# Varying a minibinder against prefoldin subunit alpha

A leucine, its hydrophobic side chain set among charged neighbours, lay at the heart of this helical site on prefoldin subunit alpha from Thermoprotei. Every structure and binding effect described here was predicted by computation rather than measured.

Target sequence: MSASSAMLEFENLDKLKQYTDKKIAEISAELGEILRRVDVLHSTIEVKKKFLEALSIKGQEKPYEGIALGGEIYLMVDPPAESLVSLYESLSENLNRKLTSYRNLKNALSKIPSTPELQVSATLILDNDIPKYIIIKTSK

Starting minibinder, 77 residues: GPPTIRLRNVSASVKRLIRRFLRDSPASRPPAHVIETPDGERFPLDRDQAEDLGLIFAAQPEYRRHAEAFREALAAA

Predicted complex (target, then binder):
């Protein structure tokens, strides 16, 4: 699998800082939605568990990984709630790593001194949506 | 010690997310706050972590009270 790289150009450091804050907010919102979905799924699992216990039935479905469609793509049709929780928790781990990367970018940007005498533009280099390089270009 | 952010009605999923977030986004500064859950569990965190958790909760109406607790604690510091 090839990692995608991107180059984002900004008129000035303030625009890059605004982009960074926007990304942090977007990723945080995605994590909040994942949390909400997991809460609902856990409620469903607990209701099902209580119902089966009242009927003296014991058992859990095996992990469900879906049907391979090729290209590392899997199809899940009506997966069990436990499998969705596992999937969403894996997604939340990836989102947390990405959030940390943009928070580190925000902290790095705060270390760049203000230079009102110079017109500064910035380029952000991303590797698979993860910040890697800040390129500063100065002009009179 | 650092000021406490008291959360009420914390579900198991919320507690799990807090633990996972703090593990995967470790502090880079000394703790600025401590989250306390109703069962007495405590999670120290720096200001950046508190800001991000506040945003995570603020994204969903169901977690508005948690988001408000973070917002108030961050404003007081």
């Amino acid at each position: 699998m090839s990692a995608s790289s991107a180059m984002l150009e900004f008129e000035n450091l303030d625009k890059l800082k605004q982009y960074t804050d926007k990304k942090i907010a977007e990723i945080s919102a995605e994590l909040g939605e994942i949390l909400r979905r997991v809460d609902v799924l856990h409620s469903t699992i607990e209701v099902k568990k209580k119902f089966l216990e009242a009927l003296s039935i014991k058992g859990q479905e095996k992990p469900y990984e879906g049907i391979a469609l090729g290209g590392e793509i899997y199809l899940m049709v009506d997966p069990p709630a436990e499998s969705l929780v596992s999937l969403y928790e894996s997604l939340s781990e990836n989102l947390n790593r990405k959030l940390t990367s943009y928070r580190n970018l925000k902290n790095a940007l705060s270390k760049i001194p203000s230079t009102p005498e110079l017109q500064v533009s910035a380029t952000l280099i991303l590797d698979n949506d993860i910040p890697k390089y800040i390129i500063i270009k100065t002009s009179k | 010690g650092p000021p406490t952010i008291r959360l009420r009605n914390v579900s198991a999923s919320v507690k799990r997310l807090i633990r996972r977030f703090l593990r995967d986004s470790p502090a880079s500064r000394p703790p600025a706050h401590v989250i306390e859950t109703p069962d007495g569990e405590r999670f120290p965190l720096d200001r950046d972590q508190a800001e991000d958790l506040g945003l995570i909760f603020a994204a969903q109406p169901e977690y508005r009270r948690h988001a408000e607790a973070f917002r108030e604690a961050l404003a007081a510091a």

That leucine, target Leu35, was surrounded by binder Val14 and Leu17 from helix 1, Phe57 from helix 2 and Tyr63 from a loop. Each round altered the working design, meaning the best sequence up to that point.

## Round 1: Gln60Tyr

The binder's loop residue Gln60, changed here to tyrosine, had lain against target Gly32, Glu33 and Arg36 and hydrogen-bonded to Glu33. In the Gln60Tyr variant, predicted recognition of the target was poorer than in the working design. No reliable pose emerged, but the ring may have fitted less well than the flexible amide. Gln60 stayed.

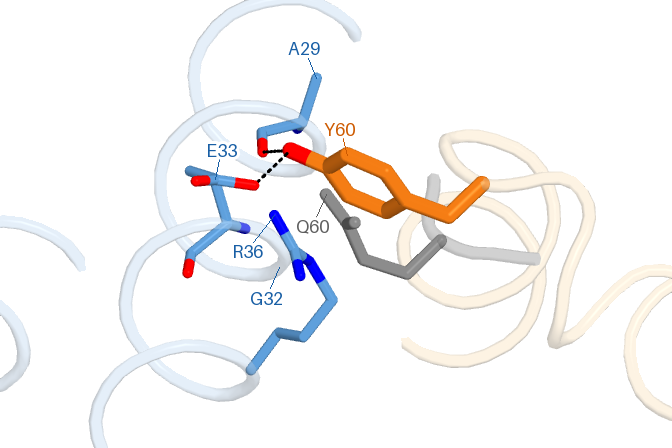
Gln60Tyr, with the old side chain gray, the new one orange, and target Gly32, Glu33 and Arg36 blue. Dashes in these pictures mark polar contacts in a single prediction; the text goes by what most predictions agree on, which may be fewer bonds.

## Round 2: Asp48Gln

Asp48Gln replaced a helix 2 aspartate that touched target Arg103 and hydrogen-bonded to Asn107. For this change, binding was predicted to weaken relative to the working design. The longer, neutral side chain could not be placed with confidence, so the cause remained open, and Asp48 was kept.

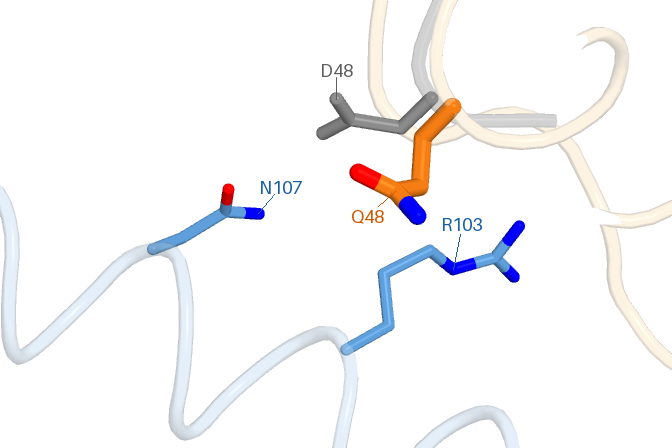
Asp48Gln beside target Arg103 and Asn107.

## Round 3: Asp48Trp

The same aspartate, next to target Arg103 and Asn107, became tryptophan. With Asp48Trp, predicted binding came out about equal to that of the working design. The indole lay against Arg103 without bonding to Asn107, suggesting that broad packing could make up for the lost polar interaction. The change was not adopted.

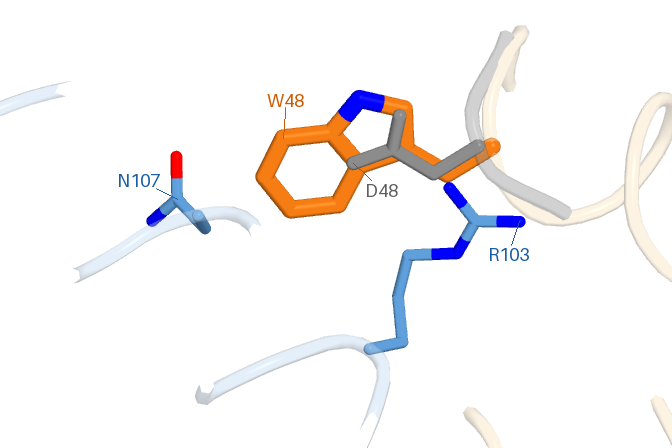
Asp48Trp beside target Arg103 and Asn107.

## Round 4: Ser13Ala and Tyr63Phe

These changes removed two hydroxyl groups. Ser13 in helix 1 and Tyr63 in the loop had both hydrogen-bonded to target Asp39. Tyr63 had also bonded to the target backbone at Leu35 and rested on Leu35 and Arg36. In the double variant, predicted recognition improved over the working design, and both changes were carried forward.

Ala13 nestled against target Val38, Asp39 and His42, while Phe63 retained the packing on Leu35 and Arg36. Elsewhere, binder Asp24 gained a hydrogen bond to target Asn96, and binder Arg20 lost its salt bridge to target Glu93. Burying a hydroxyl costs interactions with water, so nonpolar packing may have served this patch better, although neither change could be credited alone.

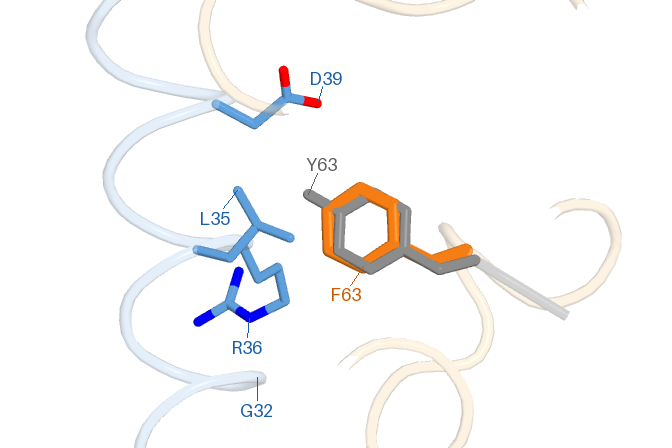
Tyr63Phe with target Leu35, Arg36 and Asp39.

## Round 5: Ser25Leu and Asp48Tyr

Loop residue Ser25 had hydrogen-bonded to target Thr100 and the backbone of Asn96, while binder Asp48 met target Arg103 and Asn107. For Ser25Leu with Asp48Tyr, computed binding was greatly weakened relative to the working design, and the pair was dropped. The pose was uncertain. Leucine's inability to replace the serine hydroxyl offered one possible reason.

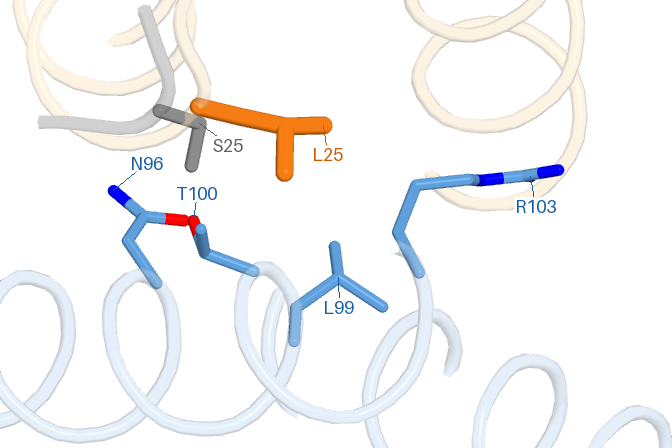
Ser25Leu with target Asn96, Leu99 and Thr100.

## Round 6: Leu55Phe and Ile56Leu

In helix 2, Leu55 had only grazed target Ile24 and Ser28, whereas its neighbour Ile56 sat against target Ser28 and Leu31. With Leu55Phe and Ile56Leu, predicted binding came out far weaker than for the working design. No dependable complex was obtained, but added bulk or shifted branching may have disturbed the fit between helices. Neither change was kept.

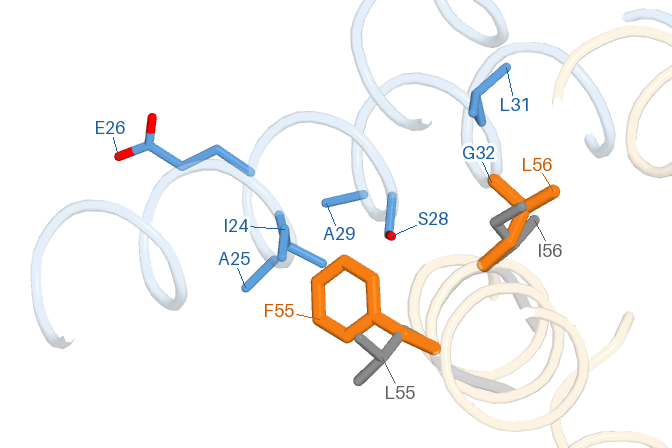
Leu55Phe and Ile56Leu, laid onto the earlier design's pose, near target Ile24, Ser28 and Leu31.

## Round 7: Leu17Val

Leu17Val shortened a helix 1 side chain that rested on target Leu35. In this variant, predicted recognition was far poorer than in the working design, so leucine stayed. Val17 still reached Leu35, but binder Asp24 lost its hydrogen bond to target Asn96. The smaller residue probably filled the hydrophobic space less completely, and valine is also less favorable in a helix.

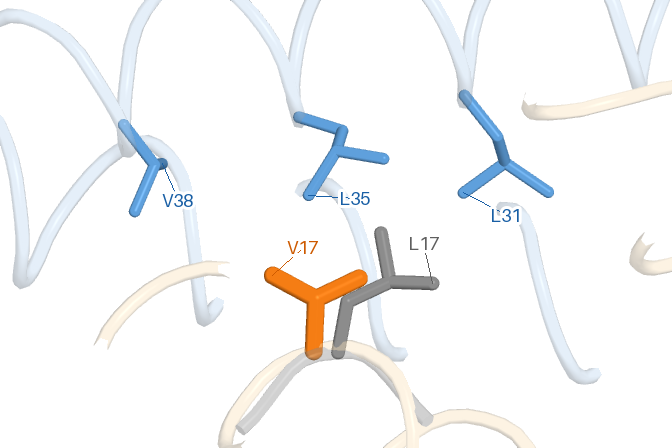
Leu17Val with target Leu31, Leu35 and Val38.

## Round 8: Ala12Glu

Ala12Glu put a negative charge at a helix 1 position with no persistent target contact. For this change, binding was predicted to improve relative to the working design, and Glu12 was carried forward. The glutamate made no lasting contact either, so contacts did not explain the gain.

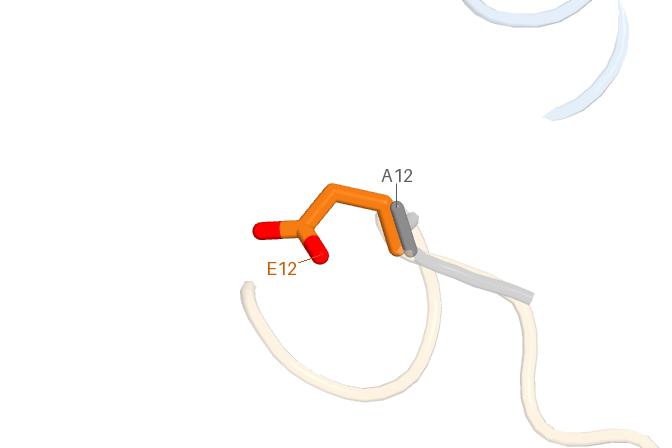
Ala12Glu, with no target residue close enough to be drawn.

## Round 9: Asp24Glu and Phe63Val

Asp24 in helix 1 had touched target Asn96 and the like-charged Glu93, with a hydrogen bond to Asn96 and a salt bridge to Arg97. Binder Phe63 had covered target Leu35, Arg36 and Asp39. With Asp24Glu and Phe63Val, predicted binding came out far weaker than for the working design, and both were discarded. The geometry was unresolved, and either the missing ring or the longer acid near Glu93 could have contributed.

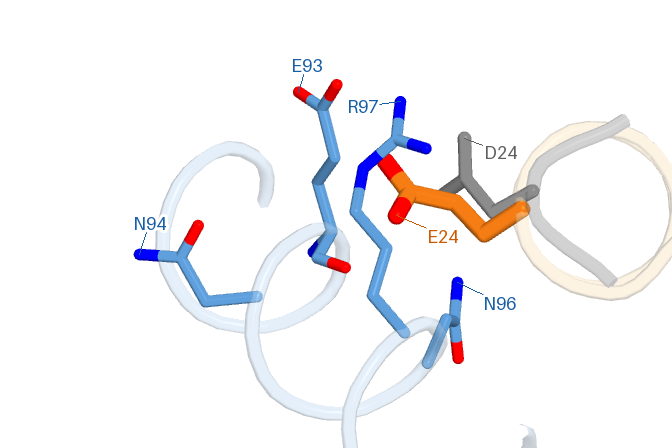
Asp24Glu, overlaid on the earlier design's pose, with target Glu93, Asn96 and Arg97.

## Round 10: Arg20His and Ile56Arg

Arg20 in helix 1 had lain along target Glu89 and hydrogen-bonded to its backbone, while binder Ile56 met target Ser28 and Leu31. In the variant carrying Arg20His and Ile56Arg, predicted recognition was far poorer than in the working design, which was retained. There was no trustworthy pose. Plausibly, it was costly to remove positive charge near a glutamate, to add it near a leucine, or both.

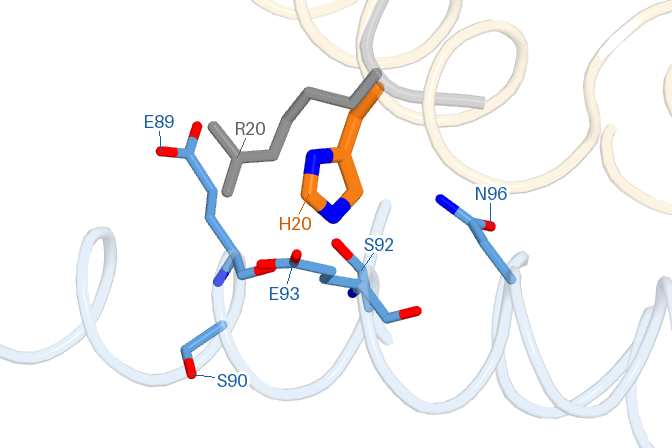
Arg20His, placed on the earlier design's pose, with target Glu89, Ser92 and Glu93.

## Round 11: Asp48Gly and Gln60Gly

Two side chains were removed altogether. Binder Asp48 had formed a salt bridge with target Arg103 and a hydrogen bond with Asn107, and binder Gln60 had engaged target Gly32, Glu33 and Arg36. For this pair, computed binding was greatly weakened relative to the working design. The variant could not be positioned reliably and was set aside. Lost contacts and glycine's backbone flexibility were both possible causes.

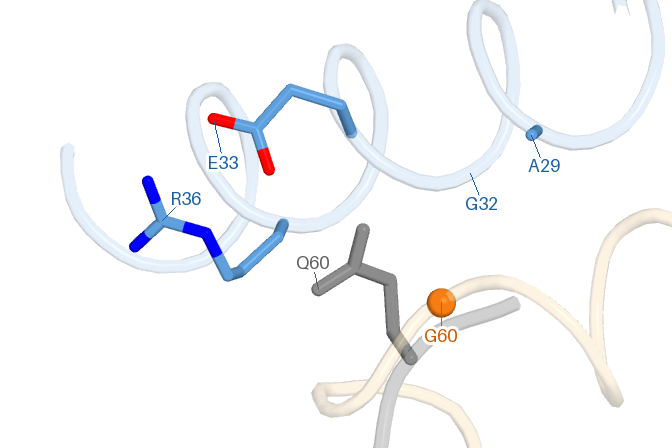
Gln60Gly, laid onto the earlier design's pose, with target Gly32, Glu33 and Arg36.

## Round 12: Gln60Val

Gln60Val put a short, nonpolar branch in place of the loop amide that bonded to target Glu33. With this change, predicted binding came out weaker than for the working design. Val60 still touched target Gly32 and Arg36 but no longer met Glu33, suggesting that glutamine's reach and hydrogen bonding mattered. Glutamine was retained.

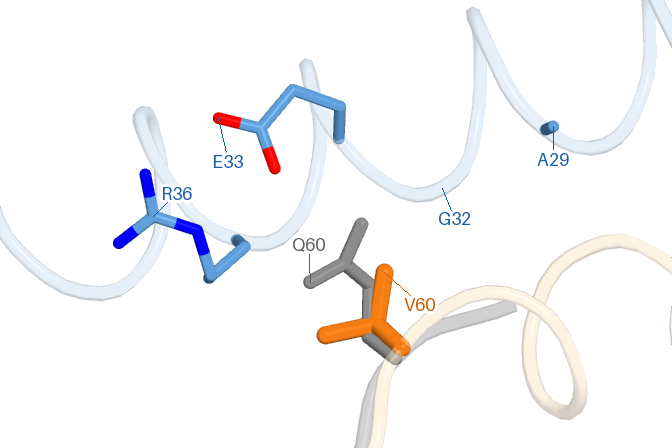
Gln60Val beside target Gly32, Glu33 and Arg36.

## Round 13: Arg20Asn and Gln60Glu

Both binder residues had faced acids, Arg20 contacting target Glu89 and Gln60 contacting target Glu33. In the variant with Arg20Asn and Gln60Glu, predicted recognition was far poorer than in the working design, and neither change survived. Although the pose was uncertain, charge suggested a reason: asparagine lacked arginine's attraction to Glu89, and glutamate could repel Glu33.

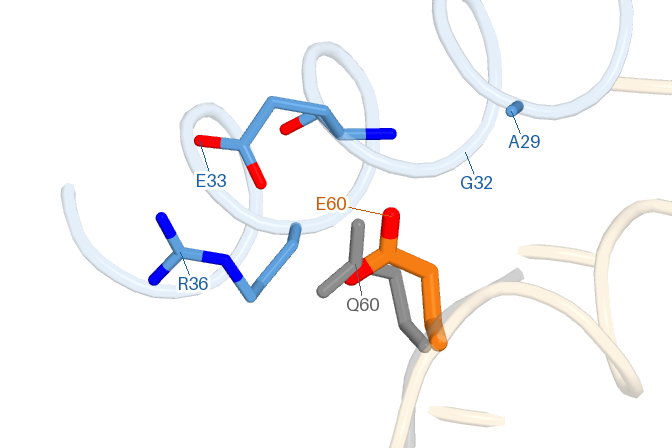
Gln60Glu beside target Gly32, Glu33 and Arg36.

## Round 14: Leu17Phe

Leu17Phe introduced an aromatic ring where the helix 1 leucine had touched target Leu35. For this change, binding was predicted to improve greatly relative to the working design, and Phe17 was carried forward. The ring kept that contact and also reached target Leu31. The order of valine, leucine and phenylalanine suggested that this hydrophobic patch rewarded fuller coverage.

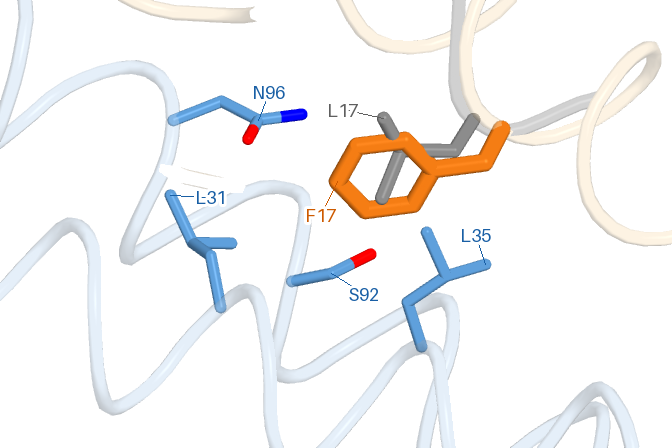
Leu17Phe with target Leu31, Leu35, Ser92 and Asn96.

## Round 15: Asp52Gln and Leu55Tyr

Asp52 in helix 2 had rested on target Leu99 and formed a salt bridge with Arg103. Binder Leu55 had merely brushed target Ile24, Ser28 and Arg103. With Asp52Gln and Leu55Tyr, predicted binding came out far weaker than for the working design, and the pair was rejected.

Gln52 hydrogen-bonded to target Ser28 and touched Leu99 and Arg103, while Tyr55 met target Ala25 and Ser28. Binder Arg16 gained a hydrogen bond to target His42. However, binder Asp24 lost its packing on target Glu93 and its bond to Asn96, and binder Asp48 lost its packing on target Arg103. These losses and the missing salt bridge may have outweighed the new contacts.

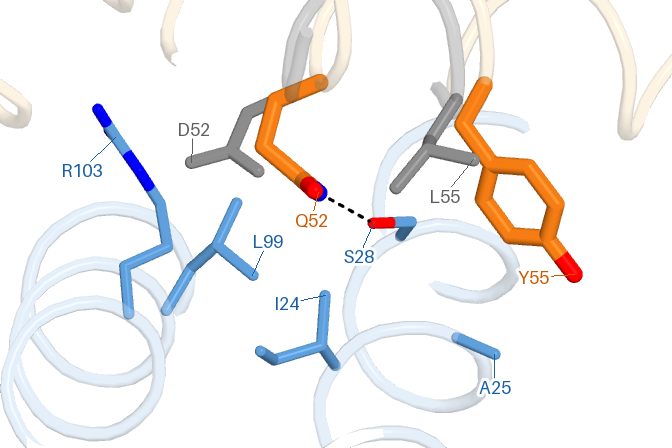
Asp52Gln and Leu55Tyr with target Ala25, Ser28, Leu99 and Arg103.

## Round 16: Ile56Leu and Glu62Asp

Binder Ile56 had fitted against target Ser28 and Leu31, and loop residue Glu62 against target Arg36. In the variant with Ile56Leu and Glu62Asp, predicted recognition was far poorer than in the working design, which stood. No convincing pose emerged. Because both changes preserved chemical character, shape or reach was the likelier problem.

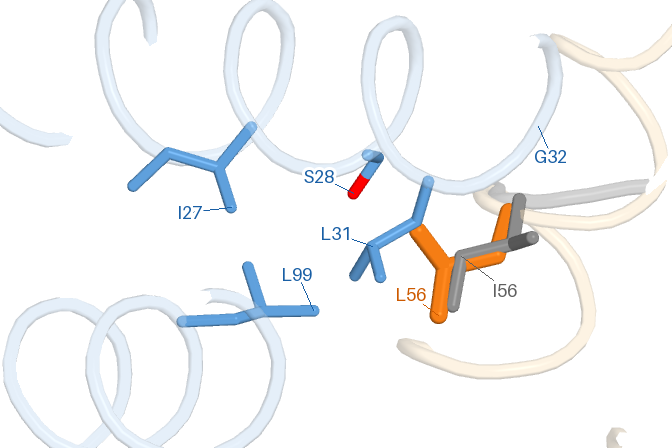
Ile56Leu, overlaid on the earlier design's pose, with target Ser28 and Leu31.

## Round 17: Ala13Leu and Ile56Met

Binder Ala13 had sat against target Val38, Asp39 and His42, and binder Ile56 against target Ser28 and Leu31. For Ala13Leu with Ile56Met, computed binding was greatly weakened relative to the working design, and both were dropped. The complex could not be modelled with confidence. Leucine may have crowded the alanine's niche, or flexible methionine may have packed less well than isoleucine.

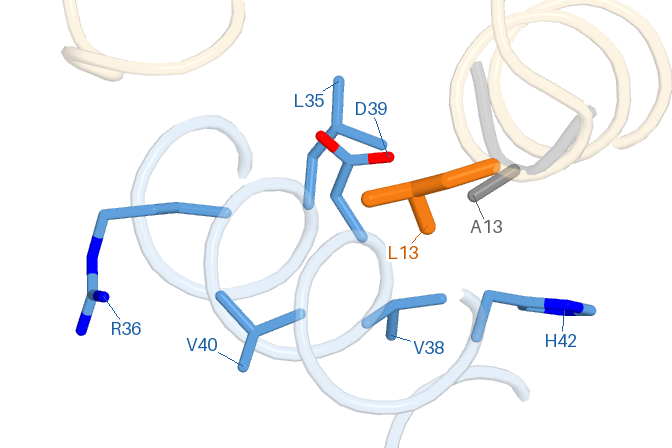
Ala13Leu, placed on the earlier design's pose, with target Val38, Asp39 and His42.

## What this target wants from a binder

The best design combined Ala12Glu, Ser13Ala, Leu17Phe and Tyr63Phe. Its predicted binding was far better than that of the start, and its interface was modelled with confidence.

Final sequence: GPPTIRLRNVSEAVKRFIRRFLRDSPASRPPAHVIETPDGERFPLDRDQAEDLGLIFAAQPEFRRHAEAFREALAAA

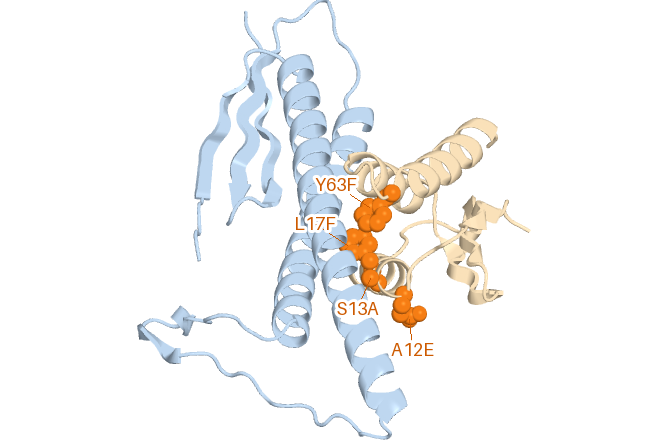
The whole final complex, with the target pale blue, the binder pale orange and the side chains that differ from the start as orange spheres.

The predictions favored a hydrophobic centre, with binder Val14, Phe17, Phe57 and Phe63 around target Leu35. The clearest preference was for a large aromatic residue at position 17 that also reached target Leu31. A small Ala13 and a nonpolar Phe63 were favored as a pair, and Glu12 helped without an evident contact. Every variant that replaced Ile56 fared far worse, although each carried a second change.

Around this centre, the predictions favored polar partners. Glutamine at binder position 60, hydrogen-bonded to target Glu33, outperformed tyrosine and valine. The best design also kept Arg16 and Arg20 against target Glu89, Asp24 and Ser25 bonded to target Asn96, and Glu51 and Asp52 against target Arg103, though none was tested alone. Binder position 48 accepted aspartate or tryptophan better than glutamine.

The predictions argued against shrinking position 17 or replacing Gln60. Less directly, they also argued against reshaping Ile56, stripping interface side chains to glycine and removing charges that complemented the target.